# Substitutions in an antibody Fv against a DUF2283 protein

The target is a DUF2283 domain-containing protein from Aerosakkonema.

Target sequence: MNIHYDPEVDALYIELLPLAPGTAENRELTEDIIADYSADGKLAGLEILDASQVLGEQLQEIIVEDASVGVIHRLALL

Starting Fv, numbered sequentially along each chain: VH: EVQLVESGGGLVQPGGSLRLSCAASGFTFSDYAMHWVRQAPGKGLEWVASIYPDSGITYYADSVKGRFTISADTSKNTAYLQMNSLRAEDTAVYYCARALSAVPKTGLGYWGQGTLVTVSS VL: DIQMTQSPSSLSASVGDRVTITCRASQSIIVYLAWYQQKPGKAPKLLIYSARSLRSGVPSRFSGSRSGTDFTLTISSLQPEDFATYYCQQQYSTPLTFGQGTKVEIK

Co-folded model of the target and the binder:
Amino acid sequence: MNIHYDPEVDALYIELLPLAPGTAENRELTEDIIADYSADGKLAGLEILDASQVLGEQLQEIIVEDASVGVIHRLALL
Amino acid sequence: EVQLVESGGGLVQPGGSLRLSCAASGFTFSDYAMHWVRQAPGKGLEWVASIYPDSGITYYADSVKGRFTISADTSKNTAYLQMNSLRAEDTAVYYCARALSAVPKTGLGYWGQGTLVTVSS
Amino acid sequence: DIQMTQSPSSLSASVGDRVTITCRASQSIIVYLAWYQQKPGKAPKLLIYSARSLRSGVPSRFSGSRSGTDFTLTISSLQPEDFATYYCQQQYSTPLTFGQGTKVEIK
């Protein structure tokens, strides 16, 4: 799972599955959130536009909690 | 600094061929879609072709399919447009352009100066 | 193919005027609409991406908006340097079609 933040456009992209460029079927979930589907109907990614406004301070890091072993990982985005 | 420099334009007879080059610098070439956009004298903009250099996937306008080939050489940071079977209506300034961002569908953020192709007997 | 119908084809306005240019897509393109400014003899310059996002370095008098498949570029107070031709372009799917352009002339 890849997470990309581009500060030039202030957009966050969460890649759930690899998807060939130009092949996404985009679906607007909200004004600022777009789901990208593969041709076979699987959710392949999420686009978050205006990410600093939408996420605020939550954009600074990702918290990954693995409750099965009680481990918390903190990953800086900014 | 992102820079795009087109070359290879000129005068060519109908049915002839020409290869345009777009030399790129200032960014990781394989990370961004590259495009050719043309503008006939006194007319609007027309998208011609796109390439994703990482995957090699290409797209073409119907008006050029089968005649034009877009390609990229990542070792030279250069995109190309091979134009065959040229027609008078292909006369235009040809711009190369890079996507604004690796985030998809954000538009054409960087443009070269353009190179003129004239197809005339 | 997605057609982009841009209006008006030309307009004349005075410095300080509010100018609006519209672009209609023939089908949904979500937010995937770019606006460009082009001056004579120059390459186009991207102003707005994703319908309403202002590119860094573009003056704040430029704005974009969307209502369904109708998109609007607004210049809130026209300046002498804004006379140019403006194009919309959809980025949703190939072919990445442009509108036919709007020429803005200063009176």

Every structure and effect on binding here is predicted, not measured.

## Heavy Y59F/V103D, light I30N

Against the parent, initially the starting Fv, this mutant likely loses heavily on binding. It has no reliable pose, so only the old contacts offer clues. Heavy Phe59 lacks the hydroxyl for hydrogen bonding to target Pro21's backbone, and heavy Asp103 would bring charge to hydrophobic target Val9 and Ala11.

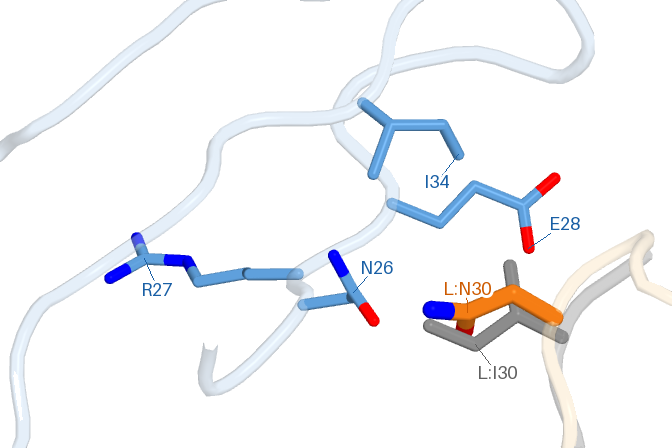
Light I30N near target Asn26, Glu28 and Ile34, with the old side chain gray, the new orange and the target blue. In every panel, a dashed line is a polar contact in that particular model; the text counts only contacts that most of the models share.

## Heavy S55T, light Y32E/Y49R/Y92V

Placed in the parent, these substitutions shift predicted binding very unfavorably. No dependable pose emerges. Light Tyr32 normally hydrogen bonds to target Asn26 and Glu47, and glutamate may repel the latter. Light Tyr49, which bonds to target Val9's backbone, also goes.

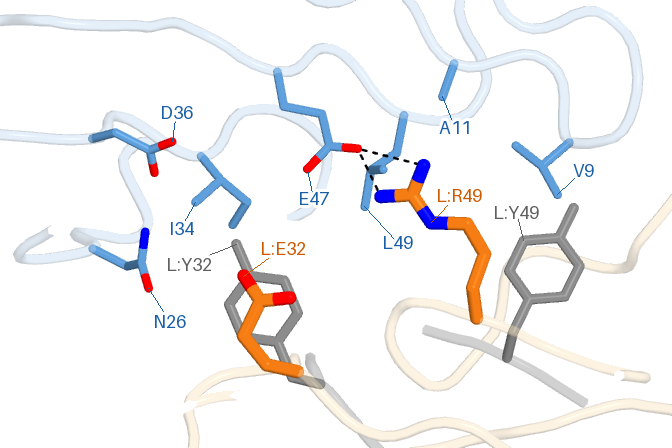
Light Y32E/Y49R with target Val9, Asn26 and Glu47.

## Heavy L100F/S101N/K105N, light Y32S

The takeaway for this mutant is that predicted binding deteriorates sharply. Its placement is uncertain. Heavy Lys105 and light Tyr32 both hydrogen bond to target Asn26 in the parent, and their shorter replacements may not reach it.

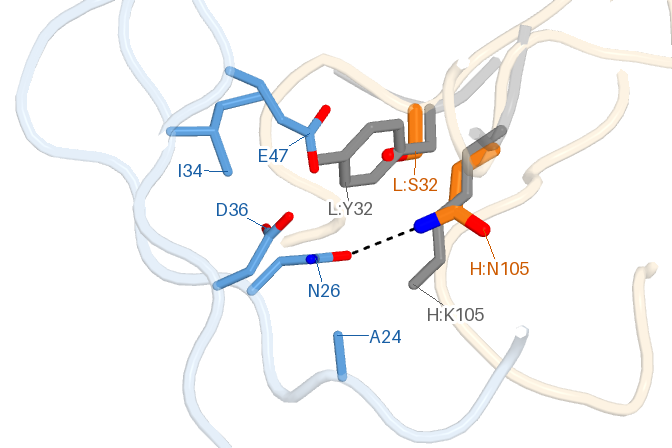
Light Y32S and heavy K105N with target Asn26 and Glu47.

## Heavy L100Y/S101E, light I30K/Y32D

In the model, this set appears to compromise binding severely. The pose is unresolved, but repulsion is plausible: heavy Glu101 would face target Asp6, and light Asp32 target Glu47, where neutral hydroxyls form the parent's hydrogen bonds.

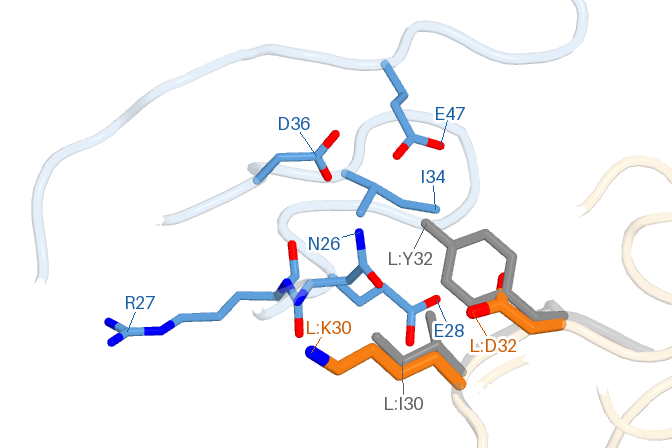
Light Y32D/I30K laid onto the parent's pose, near target Asn26, Glu28 and Glu47.

## Heavy Y52I/V103M/Y110K, light V31F

Applied to the parent, these substitutions yield a much looser predicted binder. The new contacts cannot be assigned. Removing heavy Tyr52 from target Pro21 and heavy Tyr110 from its hydrogen bond with target Glu8 may both contribute.

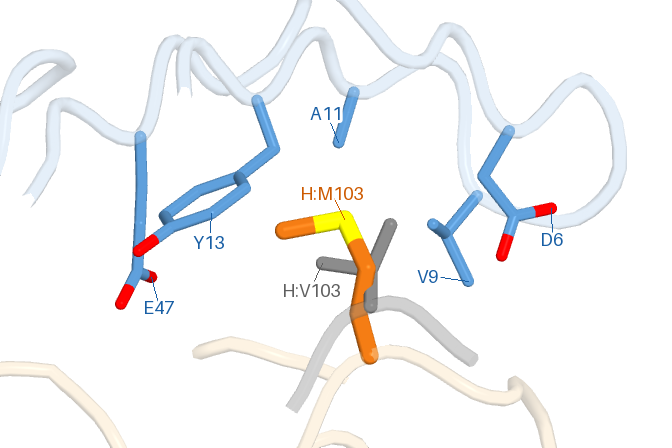
Heavy V103M with target Val9, Ala11 and Tyr13.

## Heavy L100F/S101H

The L100F/S101H mutant is predicted to bind less tightly than the parent. Both original residues rest on target Val9, and heavy Ser101 hydrogen bonds to target Asp6. Adjacent rings might crowd this spot, though no trustworthy pose confirms it.

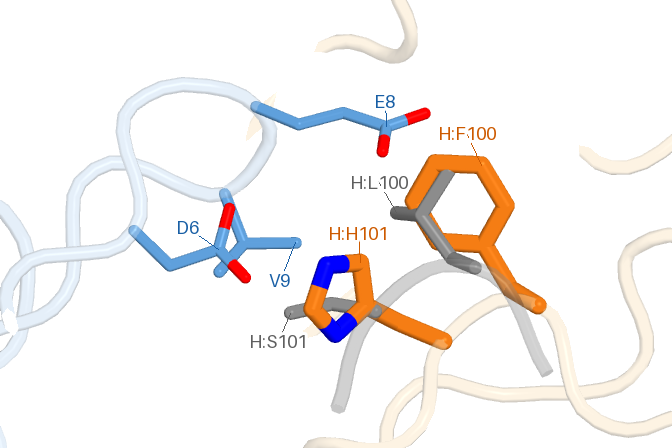
Heavy L100F/S101H with target Asp6, Glu8 and Val9.

## Heavy S101Y, light R52I

Against the parent, this pair likely loses by a wide margin. The model finds no convincing pose. Light Arg52 forms salt bridges with target Glu31 and Asp32, which isoleucine cannot replace, and heavy Tyr101 may fit poorly beside target Asp6.

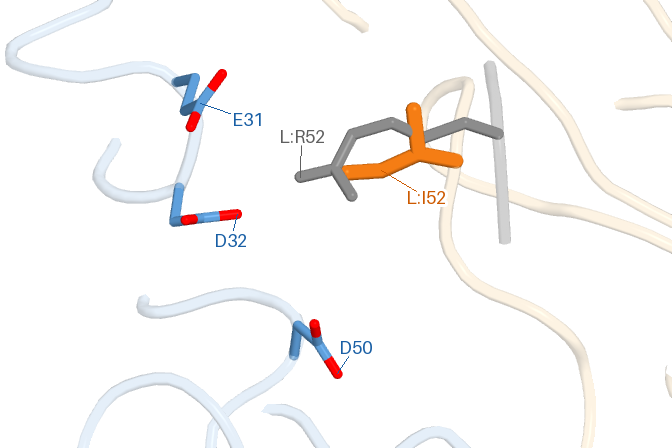
Light R52I with target Glu31, Asp32 and Asp50.

## Heavy S101I/K105Q, light I30T/R52Y

Introduced into the parent, this set shifts predicted binding strongly for the worse. The geometry is again uncertain. Losing the charges of heavy Lys105 and light Arg52 may hurt against an acidic surface, and heavy Ile101 has no hydroxyl for target Asp6.

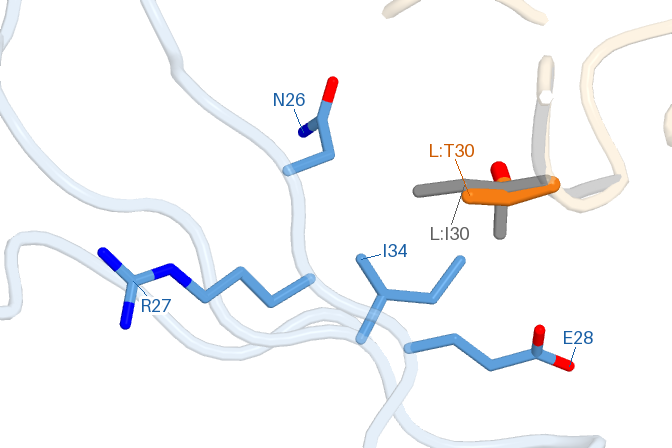
Light I30T laid onto the parent's pose, near target Asn26, Glu28 and Ile34.

## Heavy I57V/V103I, light Y92L

The takeaway here is that predicted binding improves. Heavy Ile103 keeps valine's contacts with target Val9 and Ala11 and extends to His4, Asp6 and Tyr13. Heavy Val57 settles against target Pro21 and light Leu92 against target Asn26, which their predecessors only graze. Fuller packing probably helps, though no substitution is isolated. This mutant becomes the parent.

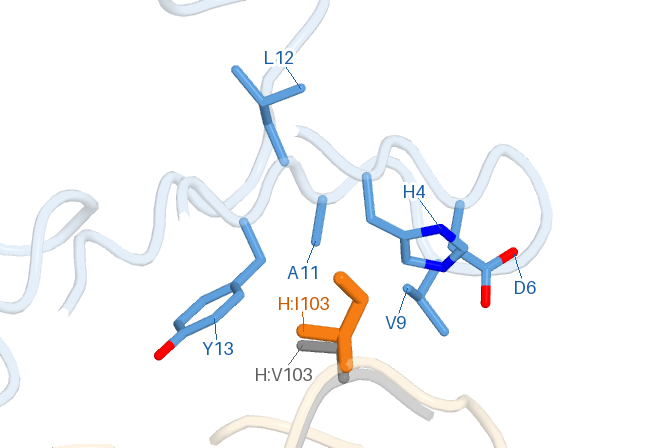
Heavy V103I with target His4, Asp6, Val9, Ala11 and Tyr13.

## Heavy I103Y, light I30H

By the prediction, this pair appears to compromise binding. Of isoleucine's partners, heavy Tyr103 retains only target Tyr13. Light His30 gains a hydrogen bond to target Asn26's backbone but leaves Ile34. The lost packing may outweigh that bond and a new contact between heavy Thr106 and target Val9.

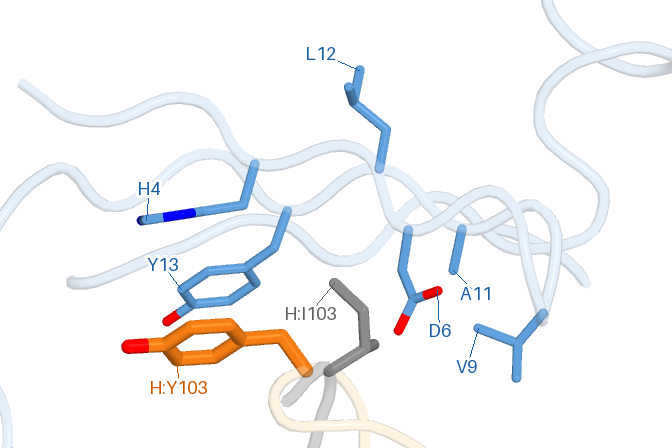
Heavy I103Y with target His4, Val9 and Tyr13.

## Heavy Y52F/V57I/S101R

Y52F/V57I/S101R yields a far looser binder in the model, with no reliable pose. Heavy Arg101 could in principle pair with target Asp6, but may be too long for serine's place. The changes beside target Pro21 could also contribute.

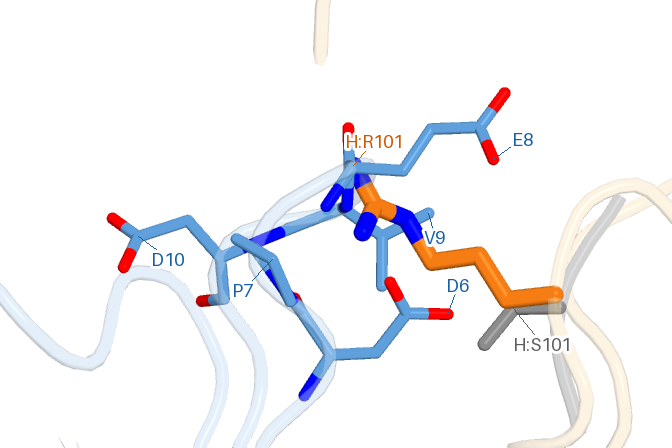
Heavy S101R laid onto the parent's pose, near target Asp6, Glu8 and Val9.

## Heavy Y52T, light Y49S

This mutant is expected to bind less tightly than the parent. Heavy Thr52 still meets target Pro21, but light Ser49 loses tyrosine's hydrogen bond to target Val9's backbone and most of its packing. Light Arg52 also loses its salt bridge to target Glu31. New bonds from light Arg55 and Ser56 to target Glu8 apparently do not compensate.

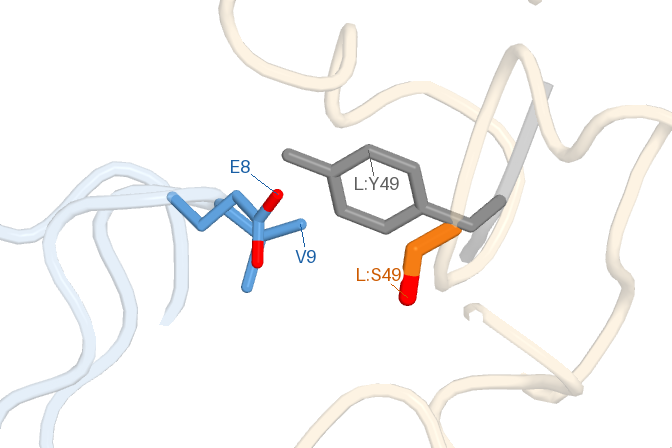
Light Y49S with target Glu8 and Val9.

## Heavy Y52M/Y59V/I103K

Against the parent, Y52M/Y59V/I103K likely loses on binding. Heavy Met52 stays on target Pro21, whereas heavy Val59 gives up both packing and a backbone hydrogen bond there. Heavy Lys103 keeps only target Tyr13, suggesting that charge suits this partly hydrophobic patch poorly.

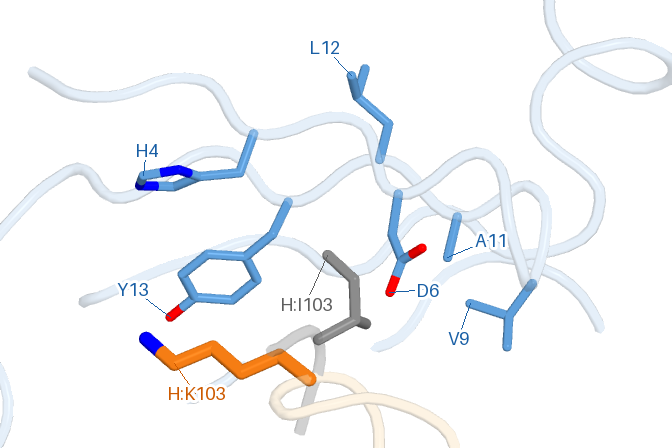
Heavy I103K with target Val9, Ala11 and Tyr13.

## Heavy D54E/I103F/P104I, light L92Y

This mutant is predicted to bind more tightly than the parent. Where proline only brushes target Glu47, heavy Ile104 packs against it and against Val9 and Ala11, which heavy Phe103 vacates while keeping target His4 and Tyr13. The longer heavy Glu54 reaches target Pro21, whose backbone hydrogen bond passes from heavy Tyr59 to heavy Ser55.

Light Tyr92 returns to a marginal contact with target Asn26, so broader heavy-chain packing seems the likelier explanation. All four substitutions carry forward.

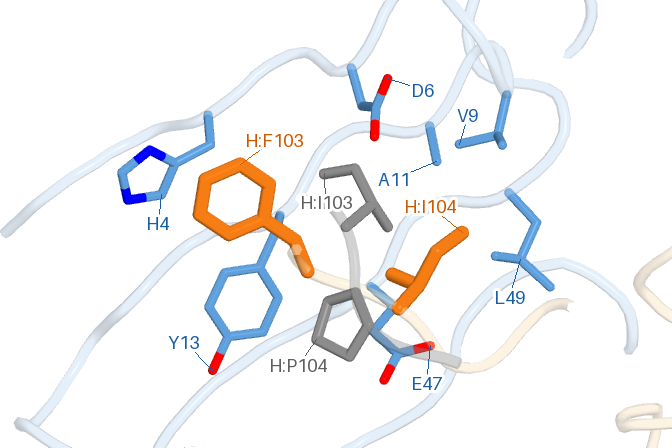
Heavy I103F/P104I with target His4, Val9, Ala11, Tyr13 and Glu47.

## Heavy Y52N/Y59H, light I30M/Y32T

The takeaway for this set is that predicted binding deteriorates greatly. Light Met30 preserves isoleucine's packing, but light Thr32 loses the hydrogen bonds to target Asn26 and Glu47. Heavy Asn52 no longer packs against target Gly22, and heavy His59 drops the bond to its backbone. The losses probably add up.

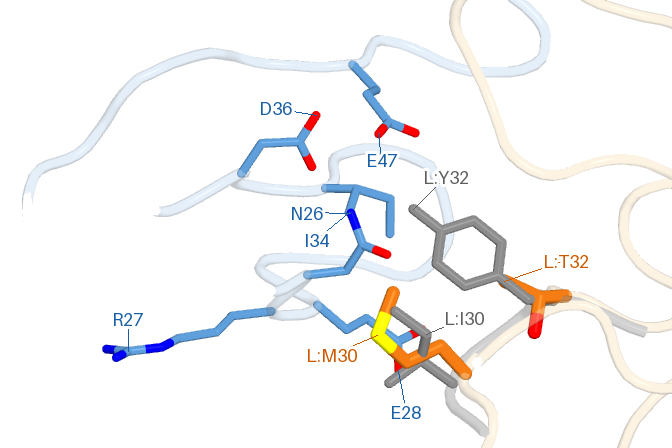
Light I30M/Y32T with target Asn26, Ile34 and Glu47.

## Heavy S101H/F103I

In the model, S101H/F103I appears to boost binding. Heavy His101 trades serine's hydrogen bond to target Asp6 for packing and stays on Val9. Heavy Ile103 keeps target Tyr13 but loses His4, while heavy Ile104 moves from target Val9 and Ala11 to Leu49. These contacts do not readily explain the gain. S101H also occurs in the losing L100F/S101H mutant, so its neighbors may matter. This mutant becomes the parent.

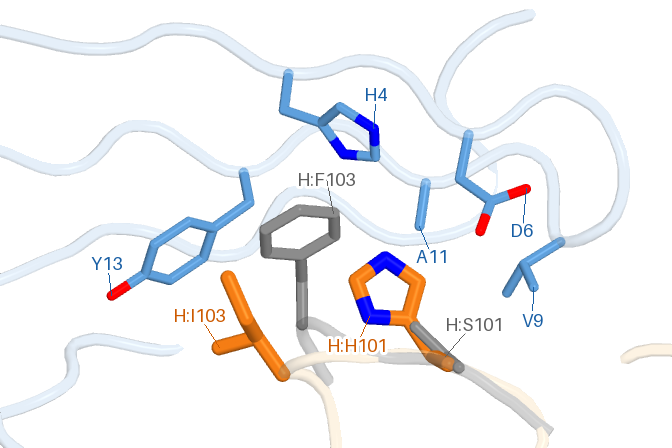
Heavy S101H/F103I with target Asp6, Val9 and Tyr13.

## Heavy K105Q, light V31I/Y49L/Y92D

Applied to the parent, this set yields a looser predicted binder. Heavy Gln105 loses the hydrogen bond to target Asn26, and light Leu49 the one to target Val9's backbone. Heavy Glu54 and Ser55 also release target Pro21. Light Ile31 gains packing on target Leu49, apparently too little to compensate.

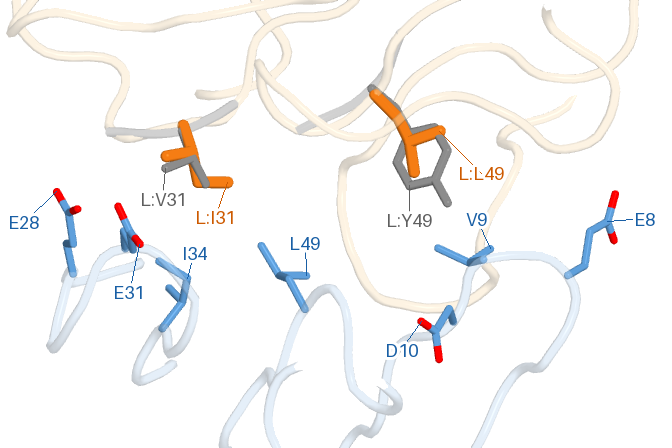
Light V31I/Y49L with target Val9, Ile34 and Leu49.

## Heavy Y52H/T106N, light Y32M/Y49W

The modelled complex with this mutant is less tight than the parent's. Heavy His52 and Asn106 keep their predecessors' contacts. Light Met32 and Trp49 still lie against target Asn26 and Val9, respectively, but lack the tyrosines' hydrogen bonds, suggesting that packing alone is insufficient.

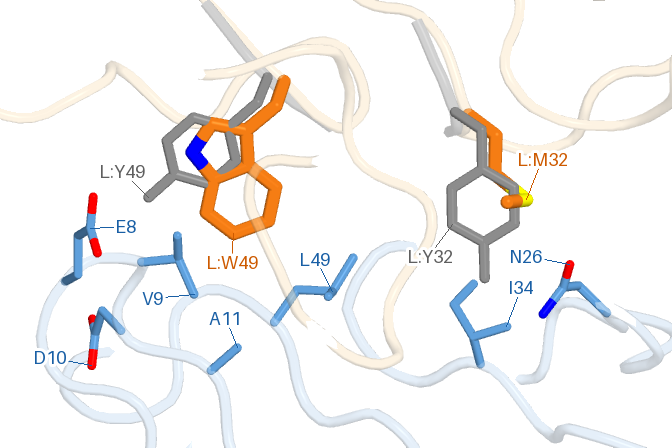
Light Y32M/Y49W with target Val9 and Asn26.

## The resulting design

The best design is the heavy S101H/F103I mutant, predicted to bind far better than the starting Fv. Overall it carries heavy D54E/I57V/S101H/V103I/P104I and the original light chain.

Final sequence: VH: EVQLVESGGGLVQPGGSLRLSCAASGFTFSDYAMHWVRQAPGKGLEWVASIYPESGVTYYADSVKGRFTISADTSKNTAYLQMNSLRAEDTAVYYCARALHAIIKTGLGYWGQGTLVTVSS VL: DIQMTQSPSSLSASVGDRVTITCRASQSIIVYLAWYQQKPGKAPKLLIYSARSLRSGVPSRFSGSRSGTDFTLTISSLQPEDFATYYCQQQYSTPLTFGQGTKVEIK

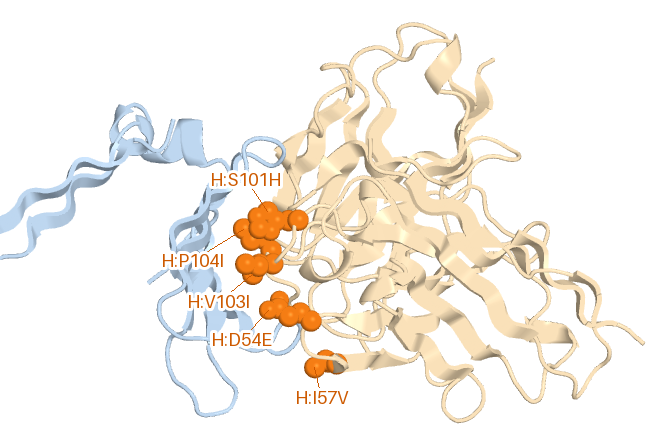
The final complex, target pale blue and binder pale orange, with side chains that differ from the start as orange spheres.

## What this target wants

Every mutant combines substitutions, so preferences at single positions are inferred. In heavy CDR3, the predictions favor isoleucine at 103 and 104, against target strand residues Tyr13, Glu47 and Leu49. Heavy Leu100 and His101 cover target Val9, while heavy Lys105 and Tyr110 hydrogen bond to target Asn26 and Glu8, respectively. Heavy Tyr52, Glu54, Ser55 and Tyr59 hold the target loop around Pro21 through packing and backbone hydrogen bonds.

On the light chain, the predictions favor keeping Tyr32 and Tyr49, which supply both a ring and a hydroxyl, and hydrophobic Ile30. Light Arg52 pairs with target Glu31 and Asp32, and light Arg66, never varied, with target Glu28.

The predictions disfavor mutants that replace those light tyrosines, remove the charge of light Arg52 or heavy Lys105, put charge at heavy 101 or 103, or place an acid opposite target Glu47.